Mutating a nanobody against PqqD

The target is coenzyme PQQ synthesis protein D (PqqD) from Micrococcaceae, or possibly one domain of it. The starting binder, a 125-residue nanobody, sits against a set of target strands rich in aromatic side chains. All structures and binding effects here are predicted by computer, not measured.

Target sequence: MRKNTTRTVEAGDVFQPSPKITFNVDDDGVTVFDARGGTYWRGNATAADVMAAIEQNLQVGDVVDKISESYGVDPHRVRRDVHALIGELQQSGIIRRVSL

Starting nanobody: QVQLQESGGGTVQPGGSLKLSCSAAPESGISIDLMGWFRQAPGQEREFVAGIDLRTGITYYADSVKGRFTISRDNAMNAVYLQMNSVKAEDTAVYYCAALVLPYSGGGGPATRYWGQGTQVTVSS

In silico complex, binder last:
């Protein structure tokens, strides 16, 4: 078990939306709003799928598999893109890692 | 660039009402995604008050104003309104209209914020 705080996203990690985050998904993507700071963020269809999966408490590896299957894309490529997106969302304070 | 002009500020008694207006004039090629209001009291940081997504009509409110303030938009214009009801002394501030422009749809990321010059709202008995 790693004790140090790390920004590295791993397949076994679970994330959840941060408190006071509102997000909305539509056919074009997702919008995310944080009422505390008035922060507004937009993502594409892939980001919408990732946010929906995070709300369901899926492990990152399961998110990758779900998206890879949905788009028919190589899981290794999807993993890279999903991990980068989750890192960006974490840095922006939109999501937080769940302690398990 | 996005030019914003607020109006409707003034003095109001506690429990009273006031309506703020804001119009936006974006430069060619800029599409505003969300408009809203922030406020700043003396000695405090600027804080979010209310916003409306111009595409979907979804509204956002700070906890401190929920149930008292209502944001609305004019579909024909880049304009938004803030109906302030049941005002309190703590609502005294300069109110800034804001326009939020998201990155183009393929890129994603945080919005760029544009600000008006502000309009003073003073709640006094």
């Amino acid at each position: 078990m790693r004790k140090n705080t790390t920004r590295t996203v791993e397949a076994g990690d679970v994330f959840q939306p941060s408190p006071k985050i509102t997000f909305n998904v539509d056919d074009d993507g997702v919008t995310v709003f944080d009422a505390r700071g008035g922060t507004y963020w937009r993502g594409n269809a892939t980001a919408a799928d990732v946010m929906a999966a995070i709300e369901q408490n899926l492990q990152v590896g399961d998110v990758v598999d779900k998206i890879s299957e949905s788009y028919g894309v190589d899981p290794h490529r999807v993993r890279r893109d999903v991990h980068a997106l989750i890192g960006e969302l974490q840095q922006s304070g939109i999501i937080r890692r769940v302690s398990l | 660039q996005v030019q914003l002009q607020e109006s409707g500020g003034g003095t109001v008694q506690p429990g009273g009402s006031l309506k703020l207006s804001c119009s936006a004039a974006p430069e060619s090629g800029i599409s505003i995604d969300l408009m809203g209001w922030f406020r700043q009291a003396p000695g405090q940081e600027r804080e979010f008050v209310a916003g409306i997504d111009l595409r979907t009509g979804i509204t956002y409110y700070a906890d401190s104003v929920k149930g008292r303030f209502t944001i609305s938009r004019d579909n024909a214009m880049n304009a938004v309104y803030l109906q302030m009801n049941s005002v309190k002394a703590e609502d005294t501030a300069v109110y800034y209209c804001a326009a939020l422009v998201l990155p183009y749809s393929g890129g994603g990321g945080p919005a760029t914020r544009y600000w008006g010059q502000g309009t003073q709202v003073t709640v006094s008995s």

Residues are numbered sequentially along each chain, not by an antibody scheme. CDR1, CDR2 and CDR3 are the nanobody's variable loops. Each trial mutates the parent, meaning the best nanobody so far, and only improvements are carried forward.

1. With histidine in place of Tyr60 and arginine in place of Leu100, is the predicted binder better, worse or equivalent? Worse. In the parent, Tyr60 in CDR2 rests on target Thr22 and Phe33, and Leu100 in CDR3 on target Tyr40. The variant has no reliable pose. A smaller ring or a charge in a nonpolar contact could be responsible.

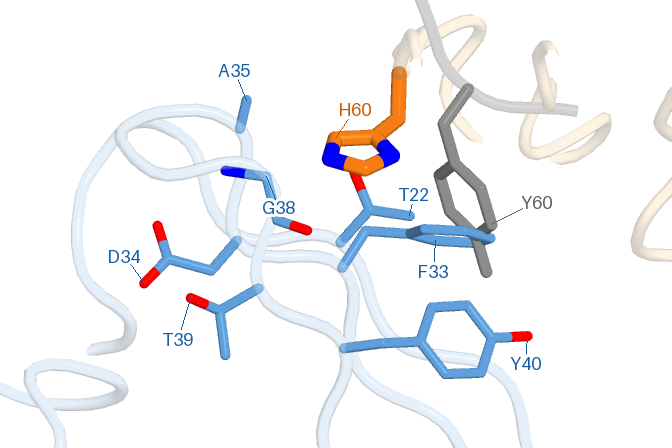
Histidine (orange) in place of Tyr60 (gray), with target residues including Thr22, Phe33 and Tyr40 in blue. These views use one predicted model apiece and draw its polar contacts as dashes; the text goes by what most predictions agree on, which may be fewer bonds.

2. Do lysine in place of Arg55 and threonine in place of Tyr60 make the modelled association less stable? Yes, it becomes less stable. Arg55 in CDR2 forms a salt bridge with target Asp26, though it lies near the like-charged target Arg42. The variant cannot be placed with confidence. Lysine keeps the charge but changes its geometry, and threonine removes an aromatic ring, so either may matter.

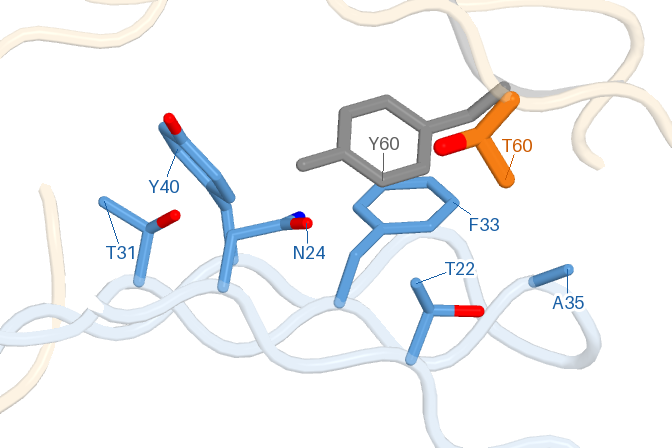
Threonine in place of Tyr60, laid onto the parent's pose near target Thr22, Asn24 and Phe33.

3. In the model, does valine in place of Leu34 tighten or loosen the complex? It loosens it. Leu34 in CDR1 lies against target Tyr40. Valine's contacts are uncertain, but a shorter side chain that branches next to the backbone probably fits that ring less well.

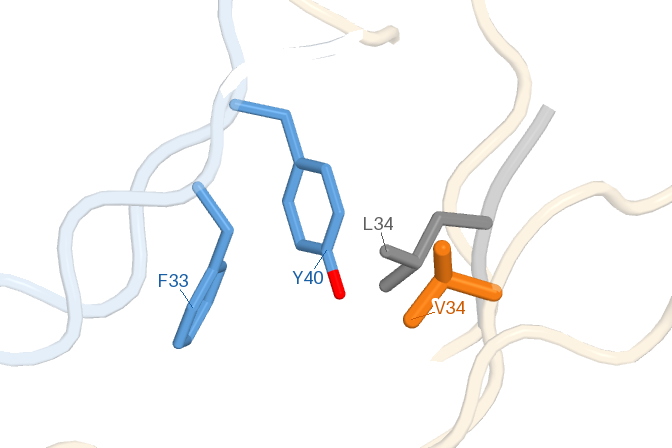
Valine in place of Leu34, beside target Phe33 and Tyr40.

4. Do serine in place of Tyr60 and isoleucine in place of Ala111 damage predicted binding? They do; it suffers. Ala111 in CDR3 touches target Tyr40, and their backbones hydrogen-bond. No dependable pose emerges for the variant. Isoleucine may crowd this close pairing, while serine gives up the ring that meets target Phe33.

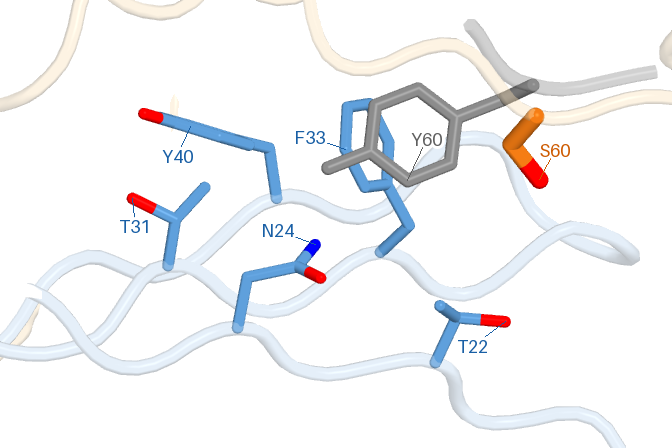
Serine in place of Tyr60, near target Thr22, Asn24 and Phe33.

5. Does isoleucine in place of Leu34 improve the expected affinity? No, it drops. The new pose is uncertain, so the contact with target Tyr40 cannot be followed. Isoleucine matches leucine in size but branches like valine, which suggests that shape matters here as well as hydrophobicity.

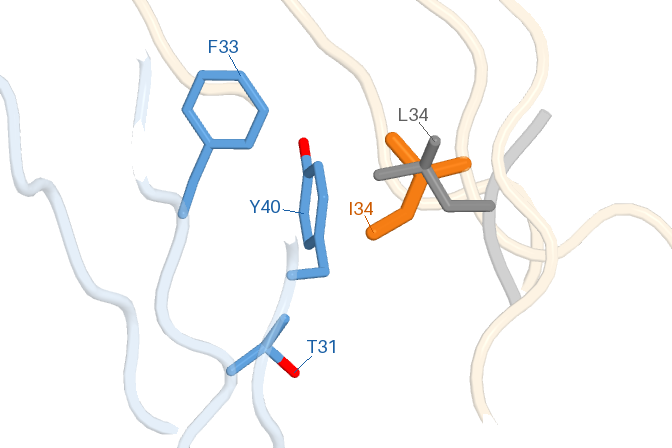
Isoleucine in place of Leu34, with target Thr31, Phe33 and Tyr40.

6. Do isoleucine in place of Leu34 and valine in place of Pro110 give a better, worse or equivalent binder? A worse one, by prediction. Pro110 in CDR3 leans on target Trp41, and the variant's contacts are unresolved. Because the isoleucine is unfavorable alone, this says little about the valine.

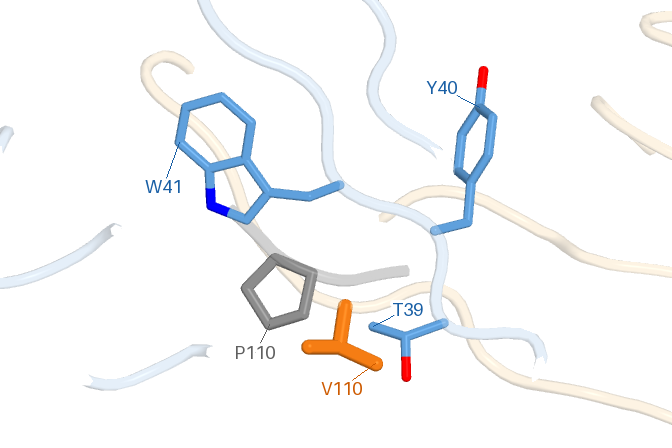
Valine in place of Pro110, by target Thr39, Tyr40 and Trp41.

7. Do valine in place of Leu102 and tyrosine in place of Gly107 destabilize the computed association? No, it becomes more stable, and both CDR3 mutations are kept. Val102 retains leucine's contacts with target Tyr40 and Arg42 but loses Trp41. Gly107 has no consistent partner, whereas Tyr107 pairs backbones with target Asn44, lies against the target's helical Thr46, Asp81 and Leu85, and hydrogen-bonds to Asp81. This wider interface plausibly explains the gain, though neither mutation is tested alone.

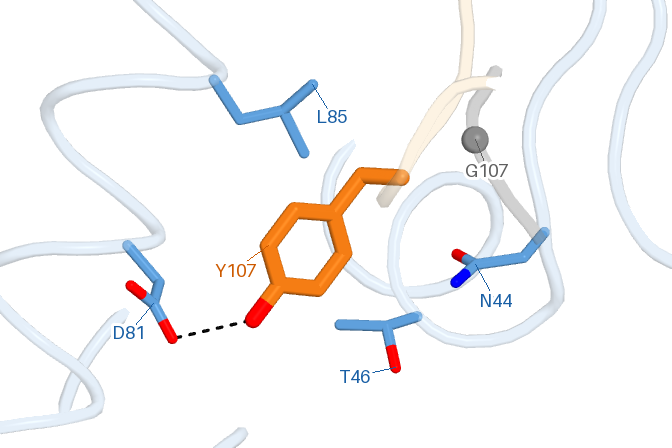
Tyrosine in place of Gly107, with the old binder laid onto the new pose by target Asn44, Thr46, Asp81 and Leu85.

8. Do lysine in place of Arg55 and lysine in place of Gly109 tighten or loosen the modelled complex? They loosen it greatly. In this parent, Arg55 forms salt bridges with target Asp26 and Asp28, and Gly109 in CDR3 pairs backbones with target Arg42. The variant lacks a trustworthy pose. Lys55 may bridge the aspartates poorly, and Lys109 may bring bulk and positive charge too near Arg42.

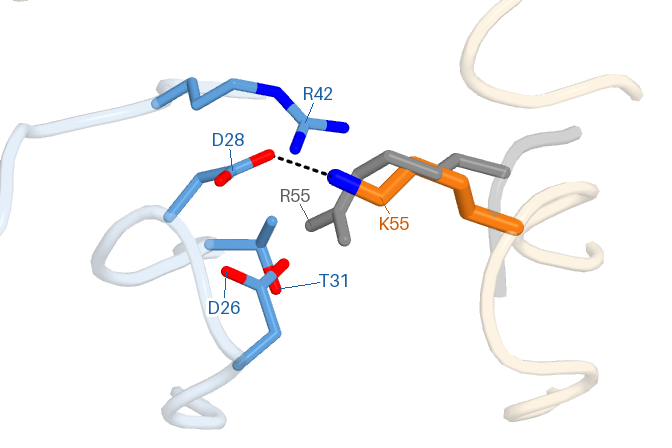
Lysine in place of Arg55, with target Asp26, Asp28 and Arg42.

9. Is binding harmed by isoleucine in place of Val102 and serine in place of Gly109? It is; predicted binding weakens. Ile102 still touches target Tyr40 and Arg42, and Ser109 keeps the backbone hydrogen bond to Arg42. The contacts do not explain the loss.

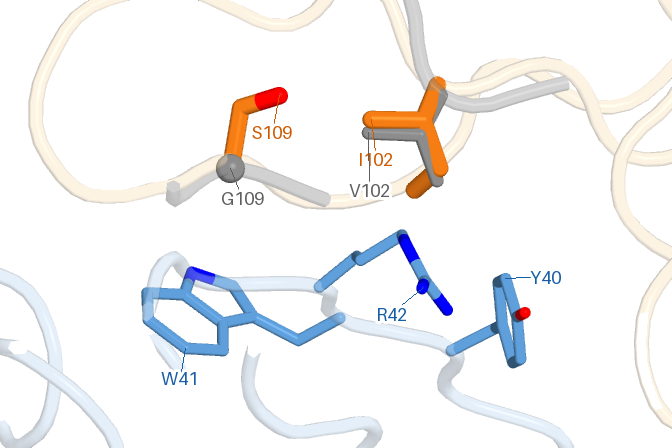
Isoleucine in place of Val102 and serine in place of Gly109, along target Tyr40, Trp41 and Arg42.

10. Can glutamine in place of Asp33 raise the affinity? No, computed affinity falls. The parent's Asp33, in CDR1, touches target Tyr40 and forms a salt bridge with target Arg42. Neutral glutamine keeps the packing but loses the bridge, suggesting that the negative charge matters.

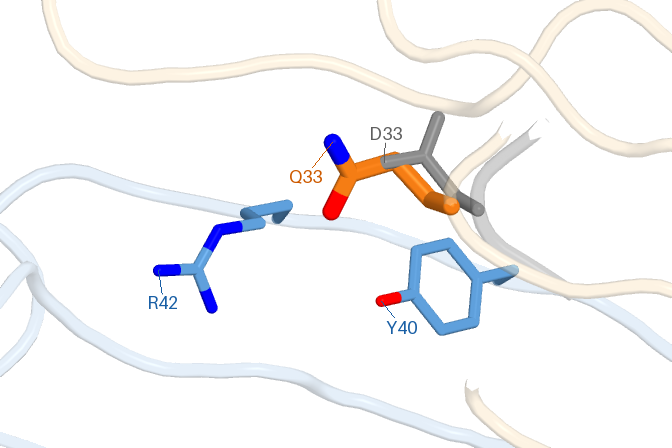
Glutamine in place of Asp33, next to target Tyr40 and Arg42.

11. Is the binder better, worse or equivalent with tryptophan in place of Leu34? It is predicted to be worse. Leu34 now meets both Phe33 and Tyr40 of the target. The variant has no clear pose, but tryptophan is probably too bulky for a spot that suits leucine's shape.

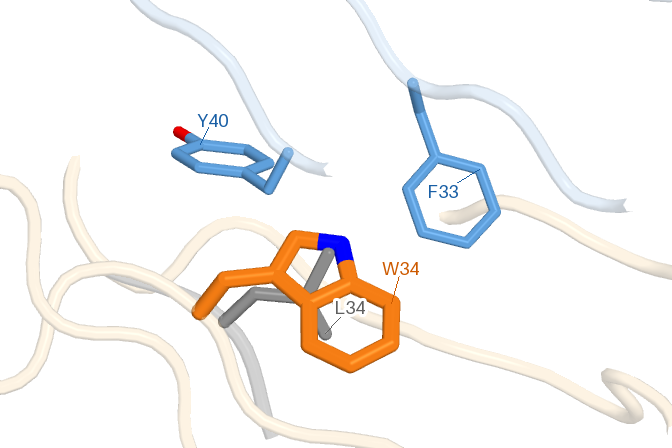
Tryptophan in place of Leu34, beside target Phe33 and Tyr40.

12. Do glycine in place of Tyr60 and histidine in place of Tyr107 make the association less stable? Yes, far less stable in the model. The parent's tyrosines contact separate target patches, around Phe33 and Asp81 respectively. The variant cannot be positioned reliably; disturbing both patches together may account for so large a loss.

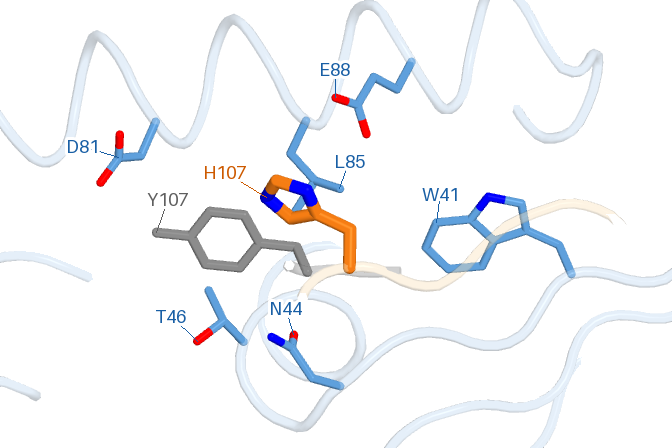
Histidine in place of Tyr107, near target Asn44, Thr46, Asp81 and Leu85.

13. In the model, do proline in place of Ile58 and leucine in place of Pro110 tighten or loosen the complex? They tighten it, and both join the parent. Pro58 in CDR2 gives up isoleucine's contact with target Asn24, Leu110 keeps the contact with target Trp41, and binder Arg55 gains packing against target Arg42. Leucine may cover the tryptophan better, or proline may stiffen CDR2; their effects cannot be separated.

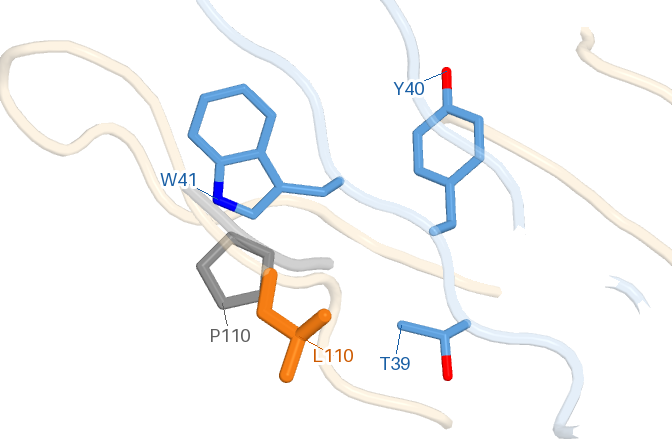
Leucine in place of Pro110, by target Thr39, Tyr40 and Trp41.

14. Do glutamate in place of Asp33 and tryptophan in place of Arg113 damage binding? They do; predicted binding suffers badly. Arg113 in CDR3 hydrogen-bonds to the backbone of target Gly37 and Gly38, which tryptophan is unlikely to reproduce. Glutamate keeps its charge but may overshoot target Arg42. Without a credible pose, both explanations are tentative.

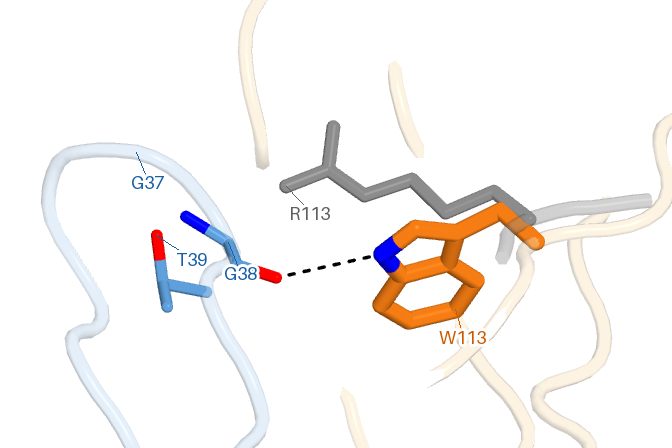
Tryptophan in place of Arg113, with target Gly37, Gly38 and Thr39.

15. Do methionine in place of Leu100 and threonine in place of Tyr107 improve affinity? No, predicted affinity is about steady, and the parent stays. Met100 only grazes target Phe33, Gly38 and Tyr40, where leucine rests on Tyr40. Thr107 loses target Asp81 and Leu85, but packs against Asn44 and keeps the backbone bond to it. The tyrosine ring may therefore be dispensable, unless methionine compensates.

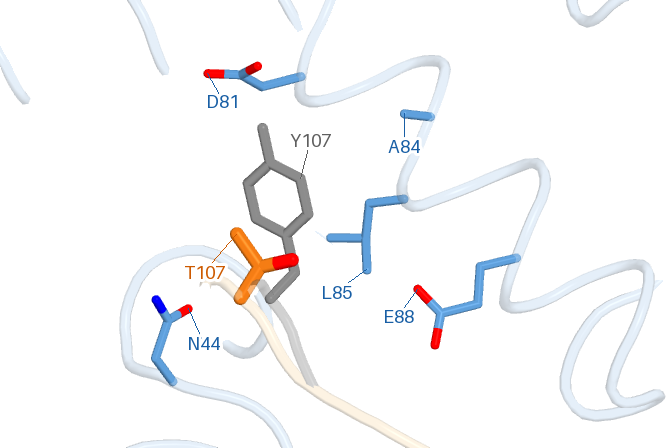
Threonine in place of Tyr107, near target Asn44, Asp81 and Leu85.

16. Does aspartate in place of Pro103 give a better, worse or equivalent binder? A better one, by prediction, and the mutation is kept. Neither residue holds a lasting target contact from this CDR3 position. However, binder Val102 gains a backbone hydrogen bond to target Arg42, and binder Tyr104 settles against target Arg42 and Gly43. Removing proline's rigid ring may let its neighbors approach the strand.

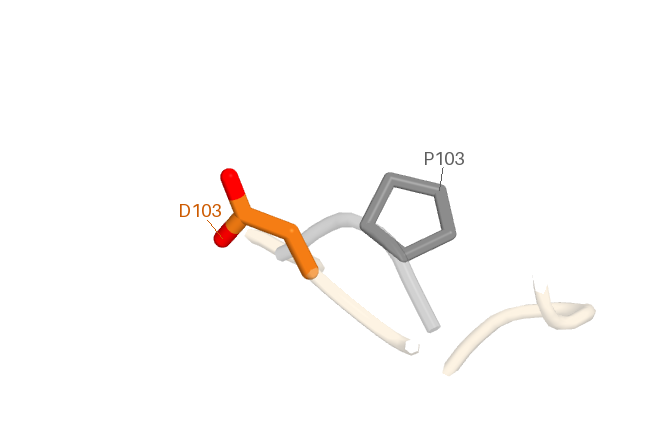
Aspartate in place of Pro103, with no target residue close enough to be drawn.

The best design carries Pro58, Val102, Asp103, Tyr107 and Leu110. It has a confidently modelled interface and is predicted to bind far better than the starting nanobody.

Final sequence: QVQLQESGGGTVQPGGSLKLSCSAAPESGISIDLMGWFRQAPGQEREFVAGIDLRTGPTYYADSVKGRFTISRDNAMNAVYLQMNSVKAEDTAVYYCAALVVDYSGYGGLATRYWGQGTQVTVSS

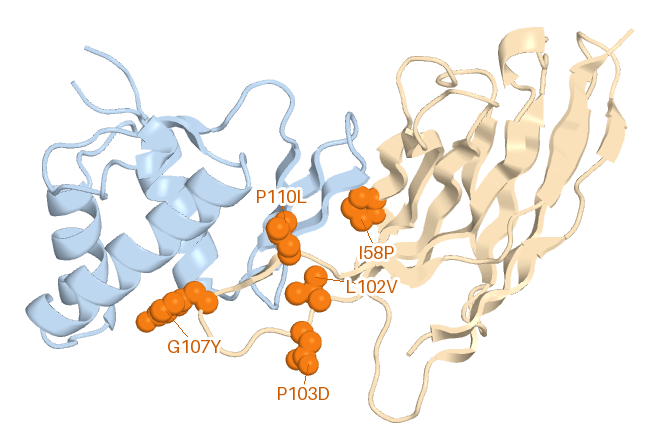
The final complex, with the target pale blue, the binder pale orange and the mutated side chains as orange spheres.

The predictions favor a binder whose CDR3 pairs with the target backbone: Ala111 with target Tyr40, Gly109 with Arg42, and residue 107 with Asn44. They favor keeping binder positions 109 and 111 small and replacing proline at 103 with aspartate. Tyr107 with Val102, and Leu110 with Pro58, are supported only as pairs, and threonine may also serve at 107.

Around target Phe33 and Tyr40, the preferred binder has leucine at 34, tyrosine at 60 and a nonpolar residue at 100. Its polar anchors are Asp33 for target Arg42, Arg55 for target Asp26 and Asp28, and Arg113 for the backbone of target Gly37 and Gly38.

The clearest things to avoid are valine, isoleucine or tryptophan at binder position 34 and loss of the charge at 33. Shrinking Tyr60, enlarging Gly109 or Ala111, and replacing Arg55 or Arg113 also accompany weaker predicted binding, though each is seen only alongside another mutation.